Student: Which surface of the target does this nanobody cover?

Tutor: The target is the bacterial UPF0235 protein BWX66_01498, and the binder lies along one of its strands, reaching the neighbouring strands and loops. All structures and outcomes here are computed predictions, judged at the interface, and none is measured.

Student: Here is the target sequence: MSWIEQRNDGVVVLISVRPRASRSAVTGISGGRLRVEVNSAPQDGEATRQALETLAKAVGAKASDATLLQGATNRHKVVFIAGVQVDECKKRLGID

And the starting nanobody, numbered sequentially: EVQLVESGGGLVQAGGSLRLSCVASGITISKNTLAWYRQPPGNERDWVATIHKGKPFYADSVKGRFTVSRDNAKNTLYLQMNSLEPEDTATYYCWDQDNNIWGQGTLVTVSS

Computed backbone of the complex, before any changes:
Amino acid sequence: MSWIEQRNDGVVVLISVRPRASRSAVTGISGGRLRVEVNSAPQDGEATRQALETLAKAVGAKASDATLLQGATNRHKVVFIAGVQVDECKKRLGID
Amino acid sequence: EVQLVESGGGLVQAGGSLRLSCVASGITISKNTLAWYRQPPGNERDWVATIHKGKPFYADSVKGRFTVSRDNAKNTLYLQMNSLEPEDTATYYCWDQDNNIWGQGTLVTVSS
């Protein structure tokens, strides 16, 4: 199962959000999902918002280009990011 | 005070159609990312559809049967549901991603 796929003018990324981290960062792949650490508490909204912002920045996109497609109440999320390509994302994240 | 209020749910036979509405008050939703989720009895909320920058996205289970749209003049998000199946039975919620606001839900029951 691929953690990232090309879809139209953007990418779909499978992520797992870890709250209460010491920093907000994309930290690698685990269990077929891109691990996104955020420093907020696990309360809805804020952890999700920080995860989308952290992921978008890491791949060179704006936070406003990221939208949640699955997992509004689940740490396992599916995110669409407009205006980027799979190869660019992998290069920026340092992941093949 | 900010609210999203869903309406249009009800009982419908398999193969039927319903249109759900989500009216926003206290905010303008015209540029926001908006979604429909559904919660089947005894289960978690599952994603149904999203409209983001005017572009619709659908869960695989509803593609070709459901259409999400927005009427900016009425500050309302819609979900047109066609070819309904018993597995579509759920409470349907609208969600404003930008503000992290949920509606109260509207129950859809599809009988065989």
């Amino acid at each position: 199962m691929s953690w990232i796929e090309q879809r139209n003018d953007g990418v779909v990324v499978l992520i797992s959000v870890r709250p209460r981290a010491s920093r907000s960062a994309v930290t690698g792949i685990s269990g077929g999902r891109l691990r996104v650490e955020v420093n907020s508490a696990p309360q809805d909204g804020e952890a999700t918002r920080q995860a989308l912002e952290t992921l978008a920045k890491a791949v060179g996109a704006k936070a406003s280009d990221a939208t949640l497609l699955q997992g509004a109440t689940n740490r396992h999320k599916v995110v669409f990011i407009a205006g980027v390509q799979v190869d660019e994302c992998k290069k920026r994240l340092g992941i093949d | 005070e900010v609210q999203l209020v869903e309406s249009g749910g009800g009982l419908v036979q398999a193969g039927g159609s319903l249109r759900l509405s989500c009216v926003a008050s206290g905010i303008t939703i015209s540029k926001n990312t908006l979604a429909w989720y559904r919660q089947p009895p005894g289960n978690e909320r599952d994603w149904v559809a999203t409209i983001h920058k005017g572009k619709p996205f659908y869960a695989d289970s509803v593609k070709g049967r459901f259409t999400v749209s927005r009427d900016n003049a009425k500050n309302t998000l819609y979900l047109q549901m066609n070819s309904l199946e018993p597995e579509d039975t759920a409470t349907y919620y609208c969600w404003d991603q930008d503000n992290n606001i949920w509606g109260q839900g509207t129950l859809v029951t599809v009988s065989s």

What holds them together?

Tutor: Binder CDR2 and CDR3 meet the target strand around Thr67, Leu68 and Leu69. In the binder's framework, Trp47 hydrogen-bonds to the backbone of target Leu69, while Tyr37 and Trp102 rest against target Ala72.

Student: The first round puts leucine in place of binder Lys53, and arginine in place of both Phe57 and Asn100. What happens?

Tutor: Lys53 bonds to the target's Ser64 backbone and forms a salt bridge with Asp65. Phe57 lies against target Leu69 and Phe80, and Asn100 against Gly45. The variant is a much poorer predicted binder, with no reliable placement. Losing a salt bridge and putting charge on a greasy patch could both hurt, but the changes cannot be separated.

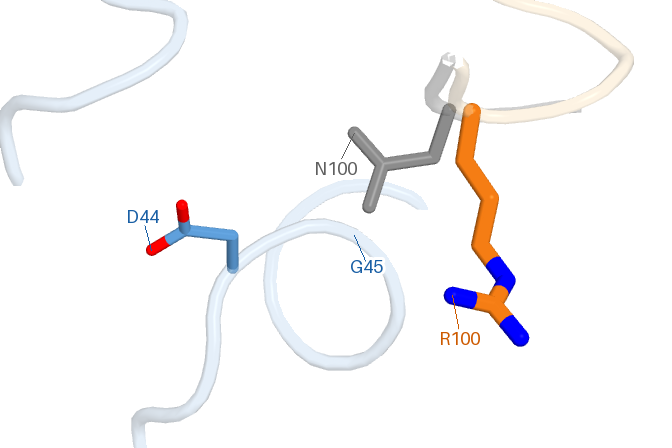
Arginine in place of Asn100, overlaid on the earlier pose near Asp44 and Gly45, with the old side chain gray, the new one orange and target residues blue. These views use one predicted model apiece and draw its polar contacts as dashes; the discussion ignores those that don't recur across predictions.

Student: What about arginine in place of binder Thr50?

Tutor: Thr50, in CDR2, only grazes target Thr67, Leu68 and Leu69. This is a far poorer predicted binder, and no dependable complex emerges. A long, charged side chain probably fits badly so close to the strand.

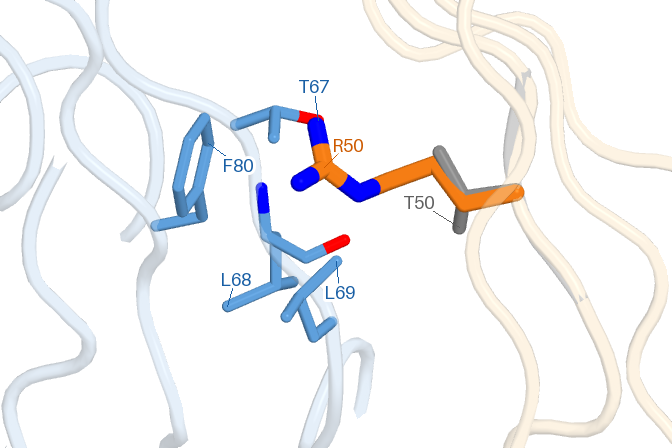
Arginine in place of Thr50, overlaid on the earlier pose by target Thr67, Leu68, Leu69 and Phe80.

Student: And leucine in place of binder Pro56?

Tutor: This CDR2 proline has no consistent target contact. The change gives a better predicted binder and becomes the current lead. Leucine makes no consistent contact either, but binder Glu44 gains a hydrogen bond to target Asn74, and binder His52 gains one to Thr67 as binder Gln97 loses its own. Removing proline's backbone constraint may let the loop settle differently.

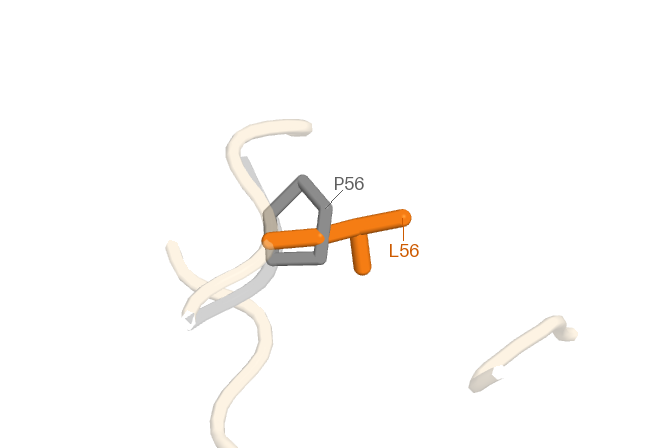
Leucine in place of Pro56, with no target residue near enough to draw.

Student: How does histidine in place of binder Phe57 fare?

Tutor: Phe57 covers target Leu69 and Phe80. The variant is about as good a predicted binder as the current lead, which stays. Histidine covers the same pair, suggesting that another flat ring can serve. Nearby, binder Lys53 trades its salt bridge with target Asp65 for a hydrogen bond to Ser64, and His52 and Gln97 each lose a bond.

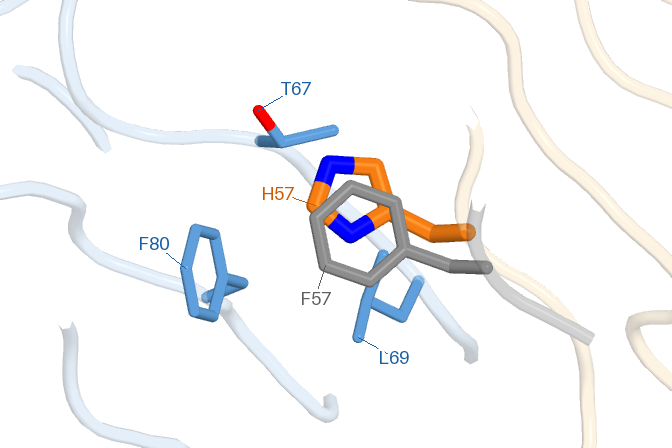
Histidine in place of Phe57, beside target Thr67, Leu69 and Phe80.

Student: Suppose we have tryptophan in place of binder Thr50.

Tutor: The threonine sits lightly against target Thr67 through Leu69. The result is a much poorer predicted binder with no settled position. There may be too little room for the double ring.

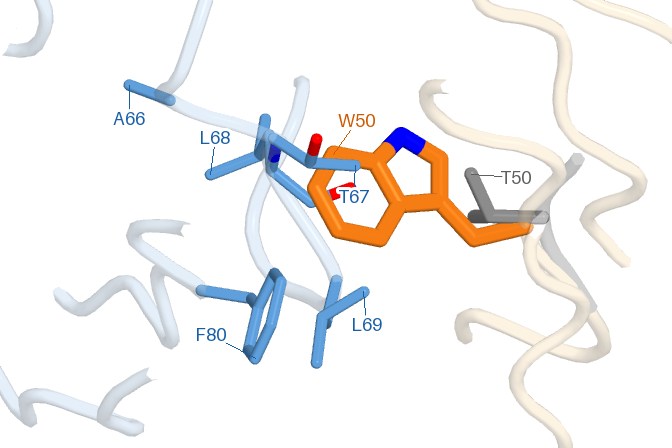
Tryptophan in place of Thr50, overlaid on the earlier pose by target Ala66 through Leu69 and Phe80.

Student: What of proline in place of binder Thr50, leucine in place of Phe57 and serine in place of Asn100?

Tutor: Those residues respectively skim the target strand, cover Leu69 and Phe80, and touch Gly45. Together the changes make a far poorer predicted binder, whose placement is uncertain. Proline could distort the binder's backbone, though this round cannot assign blame.

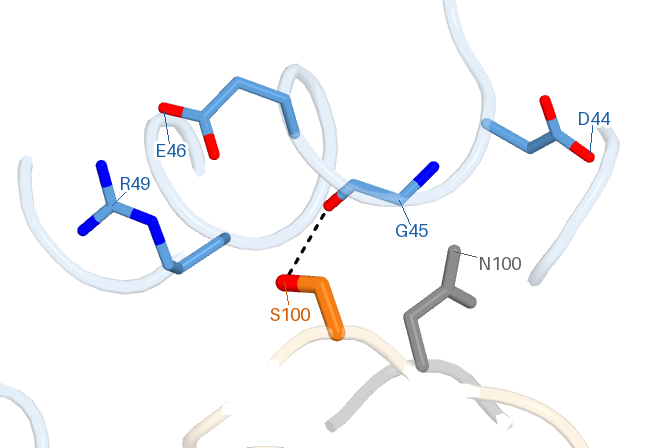
Serine in place of Asn100, near target Asp44, Gly45, Glu46 and Arg49.

Student: And just leucine in place of binder Thr50?

Tutor: Again the starting point is a faint contact with target Thr67 through Leu69. This too is a much poorer predicted binder, lacking a convincing pose. Even moderate nonpolar bulk seems unwelcome, or perhaps the hydroxyl is missed.

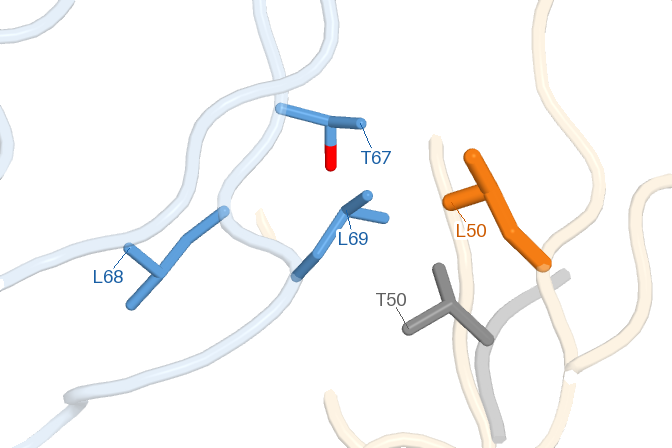
Leucine in place of Thr50, beside target Thr67, Leu68 and Leu69.

Student: In CDR3, what does tyrosine in place of Gln97 do?

Tutor: Binder Gln97 hydrogen-bonds to the backbone of target Ala66 and Leu68 and leans on Thr67. Tyrosine yields a far poorer predicted binder. It presses against target Leu52 and Leu68 but loses both bonds, and those from binder Glu44 and His52 also disappear. An amide can both donate and accept along exposed backbone, and nonpolar contact apparently cannot compensate.

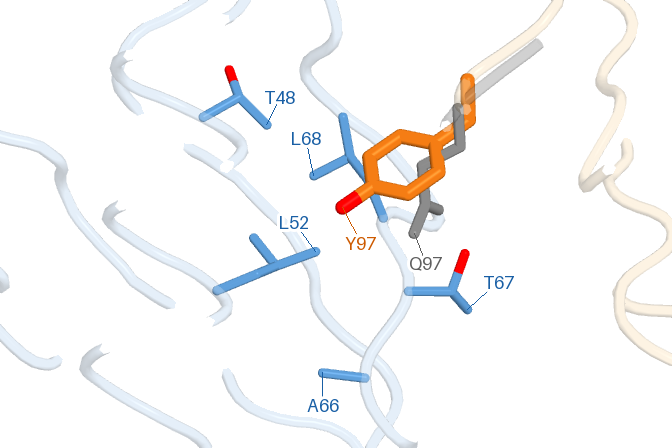
Tyrosine in place of Gln97, among target Thr48, Leu52, Ala66, Thr67 and Leu68.

Student: What about glycine in place of binder Thr50?

Tutor: That removes the side chain brushing target Thr67 through Leu69. The design is a much poorer predicted binder, with no trustworthy docking. Crowding therefore cannot explain every result here. Threonine may support the binder's local shape, something its sparse contacts would not reveal.

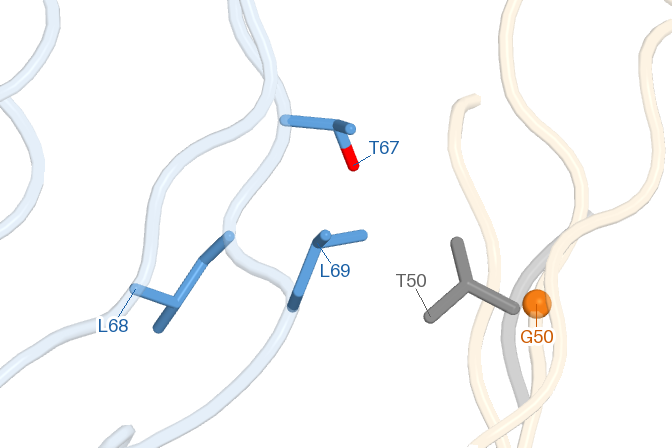
Glycine in place of Thr50, beside target Thr67, Leu68 and Leu69.

Student: Now take isoleucine in place of binder Thr50, with leucine in place of both Gln97 and Asn100.

Tutor: Thr50 skims the target strand, Gln97 bonds to its backbone, and Asn100 meets Gly45. Out comes a far poorer predicted binder without a clear binding position. None of the new side chains can hydrogen-bond, which may matter, but their separate effects are unknown.

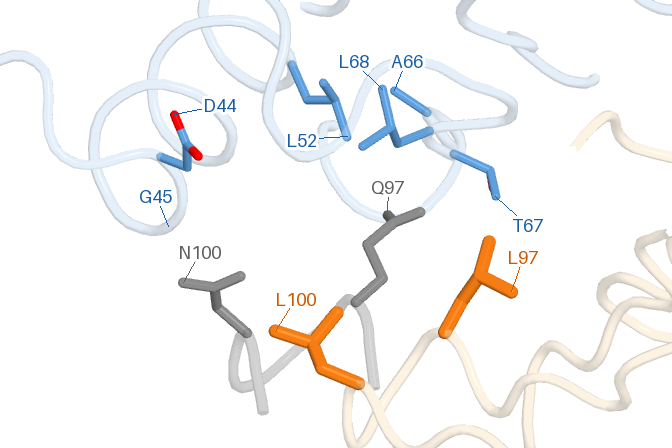
Leucine in place of Gln97 and Asn100, near target Asp44, Gly45, Leu52 and Ala66 through Leu68.

Student: And leucine in place of binder Phe57, alone?

Tutor: The ring rests on target Leu69 and Phe80. Leucine makes a much poorer predicted binder that cannot be placed reliably. Since histidine is tolerated, a flat aromatic shape probably matters more than greasiness.

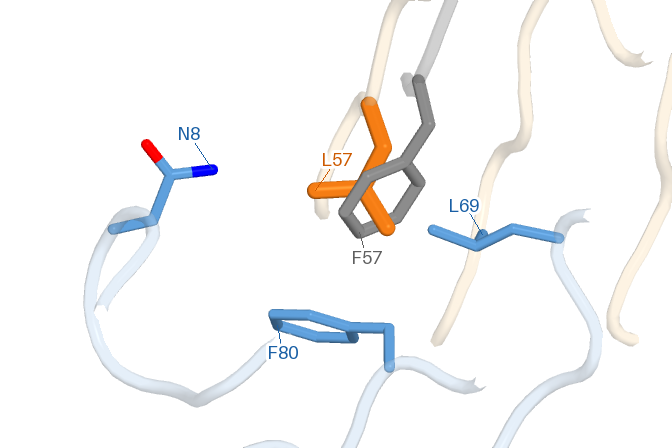
Leucine in place of Phe57, near target Asn8, Leu69 and Phe80.

Student: How about lysine in place of binder His52?

Tutor: In the current lead, this CDR2 histidine hydrogen-bonds to the target's Ser64 backbone and to Thr67, which it also lies against. The variant is a better predicted binder and takes over as the current lead. Lysine keeps those contacts and adds a bond to the Ala66 backbone, plausibly because its flexible, charged tip reaches several oxygens. Binder Phe57 also gains contact with target Thr67, although Lys53 loses its salt bridge and Gln97 its backbone bonds.

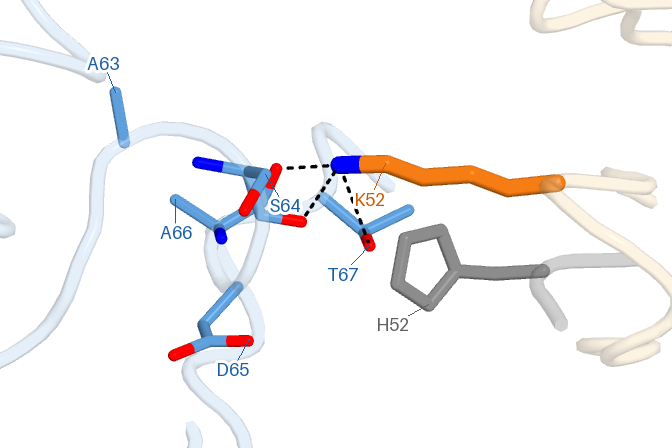
Lysine in place of His52, beside target Ala63 through Thr67.

Student: What happens with asparagine in place of binder Asp98?

Tutor: This CDR3 aspartate has no regular contact with the target. The design is neither a better nor a poorer predicted binder, so the current lead stands. Asparagine also stays clear, which likely explains why the charge matters little.

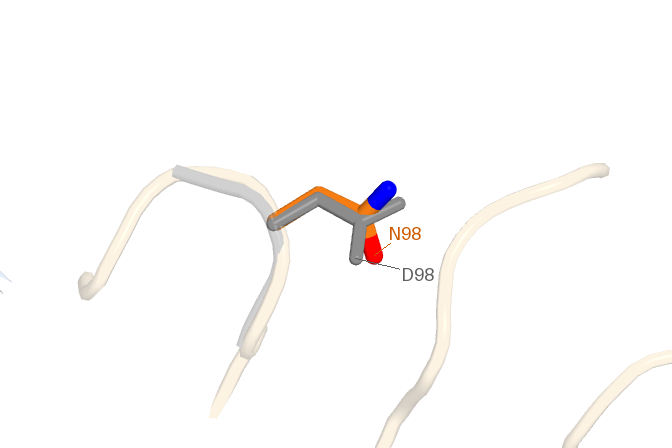
Asparagine in place of Asp98, with no target residue within drawing range.

Student: Consider leucine in place of binder Lys55, serine in place of Tyr58 and valine in place of Trp95.

Tutor: Lys55 grazes target Asp9 and Ala82, Tyr58 makes no lasting contact, and Trp95 lies on Leu68 and Ala72. The combination is a far poorer predicted binder, and the pose shifts. Leu55 reaches target Phe80, Ser58 remains out of contact, and Val95 scarcely reaches Ala72. Binder Tyr37 and Thr50 gain bonds to target backbone while Lys52 loses two. Removing tryptophan's broad face is a plausible cause, but it is not isolated.

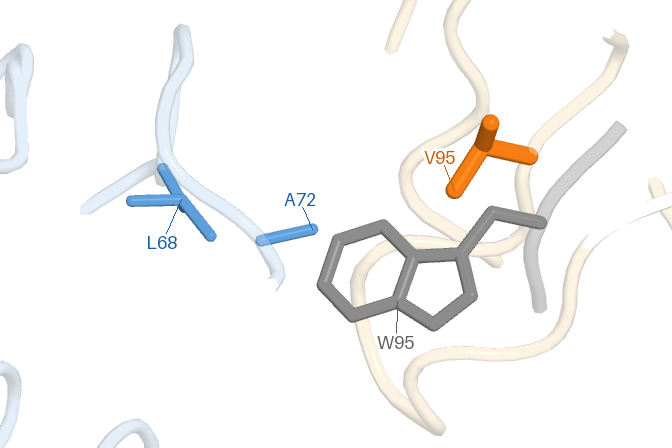
Valine in place of Trp95, by target Leu68 and Ala72.

Student: And leucine in place of binder Asn100, by itself?

Tutor: Asn100 now touches the target loop at Asp44 and Gly45. With leucine, the design is a much poorer predicted binder. It retains only Gly45, and binder Phe57 leaves target Thr67, though Gln97 regains its bond to Leu68. This acidic loop probably suits a polar neighbour better.

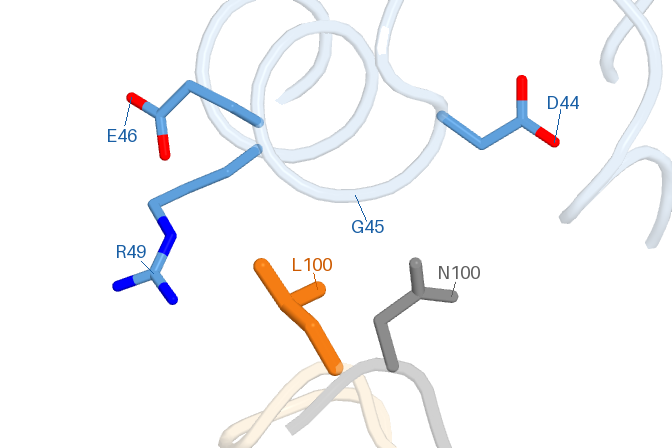
Leucine in place of Asn100, near target Asp44, Gly45, Glu46 and Arg49.

Student: What about arginine in place of binder Lys53, and aspartate in place of both Phe57 and Asn100?

Tutor: Lys53 only brushes target Ser64, Phe57 covers Thr67, Leu69 and Phe80, and Asn100 meets Asp44 and Gly45. This is a far poorer predicted binder, with no credible arrangement on the target. Losing the ring and bringing negative charge near Asp44 are both suspects.

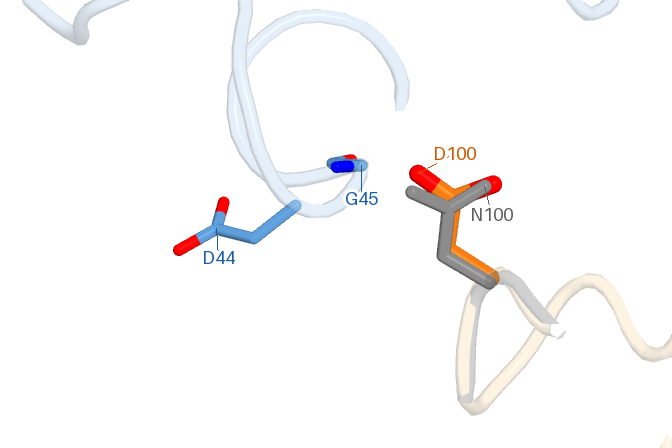
Aspartate in place of Asn100, overlaid on the earlier pose near target Asp44 and Gly45.

Student: And tyrosine in place of binder Lys55, asparagine in place of Asp98 and serine in place of Asn100?

Tutor: Lys55 lightly touches target Asp9 and Ala82, Asp98 stays clear, and Asn100 rests on Asp44 and Gly45. The result is a better predicted binder and the new current lead. Tyr55 hydrogen-bonds to Asp9 and lies against it, Phe80 and Ala82. Asn98 still makes no steady contact, and Ser100 just skims Gly45. Binder Phe57 reaches target Arg7, and Gln97 recovers both backbone bonds, while Lys52 loses its bond to Ala66. Tyrosine's ring and hydroxyl seem suited to this mixed patch, and Asn98 alone changes little, but the contributions of Tyr55 and Ser100 cannot be separated.

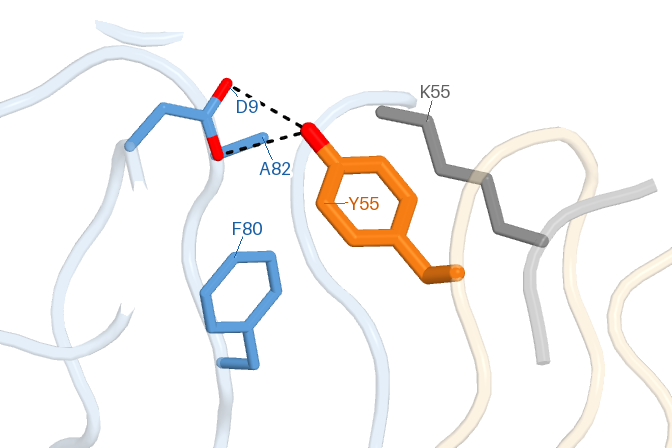
Tyrosine in place of Lys55, against target Asp9, Phe80 and Ala82.

Student: Which design is best overall?

Tutor: That one, carrying Lys52, Tyr55, Leu56, Asn98 and Ser100. It is a far better predicted binder than the start, with a confidently modelled interface.

Its sequence is: EVQLVESGGGLVQAGGSLRLSCVASGITISKNTLAWYRQPPGNERDWVATIKKGYLFYADSVKGRFTVSRDNAKNTLYLQMNSLEPEDTATYYCWDQNNSIWGQGTLVTVSS

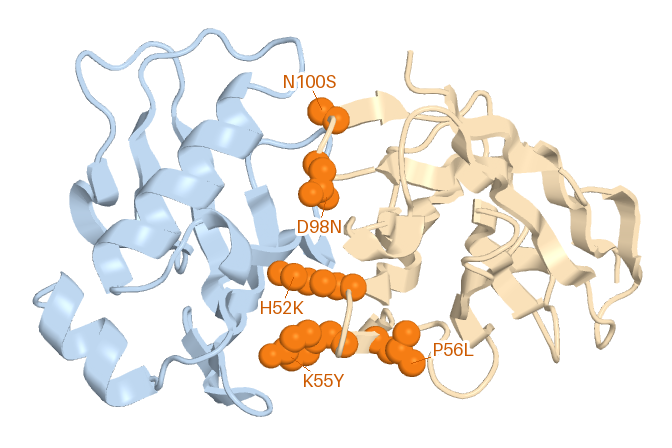
The final complex, with the target pale blue, the binder pale orange and side chains differing from the start as orange spheres.

Student: So what does this target want from a binder?

Tutor: The predictions favor hydrogen-bonding side chains along target Ser64 through Leu68, supplied by binder Lys52 and Gln97. They favor flat rings over target Leu69 and Phe80, with phenylalanine or histidine at binder position 57 and probably tyrosine at 55, where it also reaches Asp9. Binder Tyr37, Trp47, Trp95 and Trp102 cover target Leu68 through Thr73, and Glu44 bonds to Asn74, though none of these is varied alone.

They also favor threonine at binder position 50 despite its slight contact, leucine over proline at 56, and a small, neutral, polar residue at 100. Avoid replacing Thr50 with larger side chains or glycine, removing the ring at 57, trading Gln97's amide for aromatic bulk, or placing leucine beside the target's acidic loop.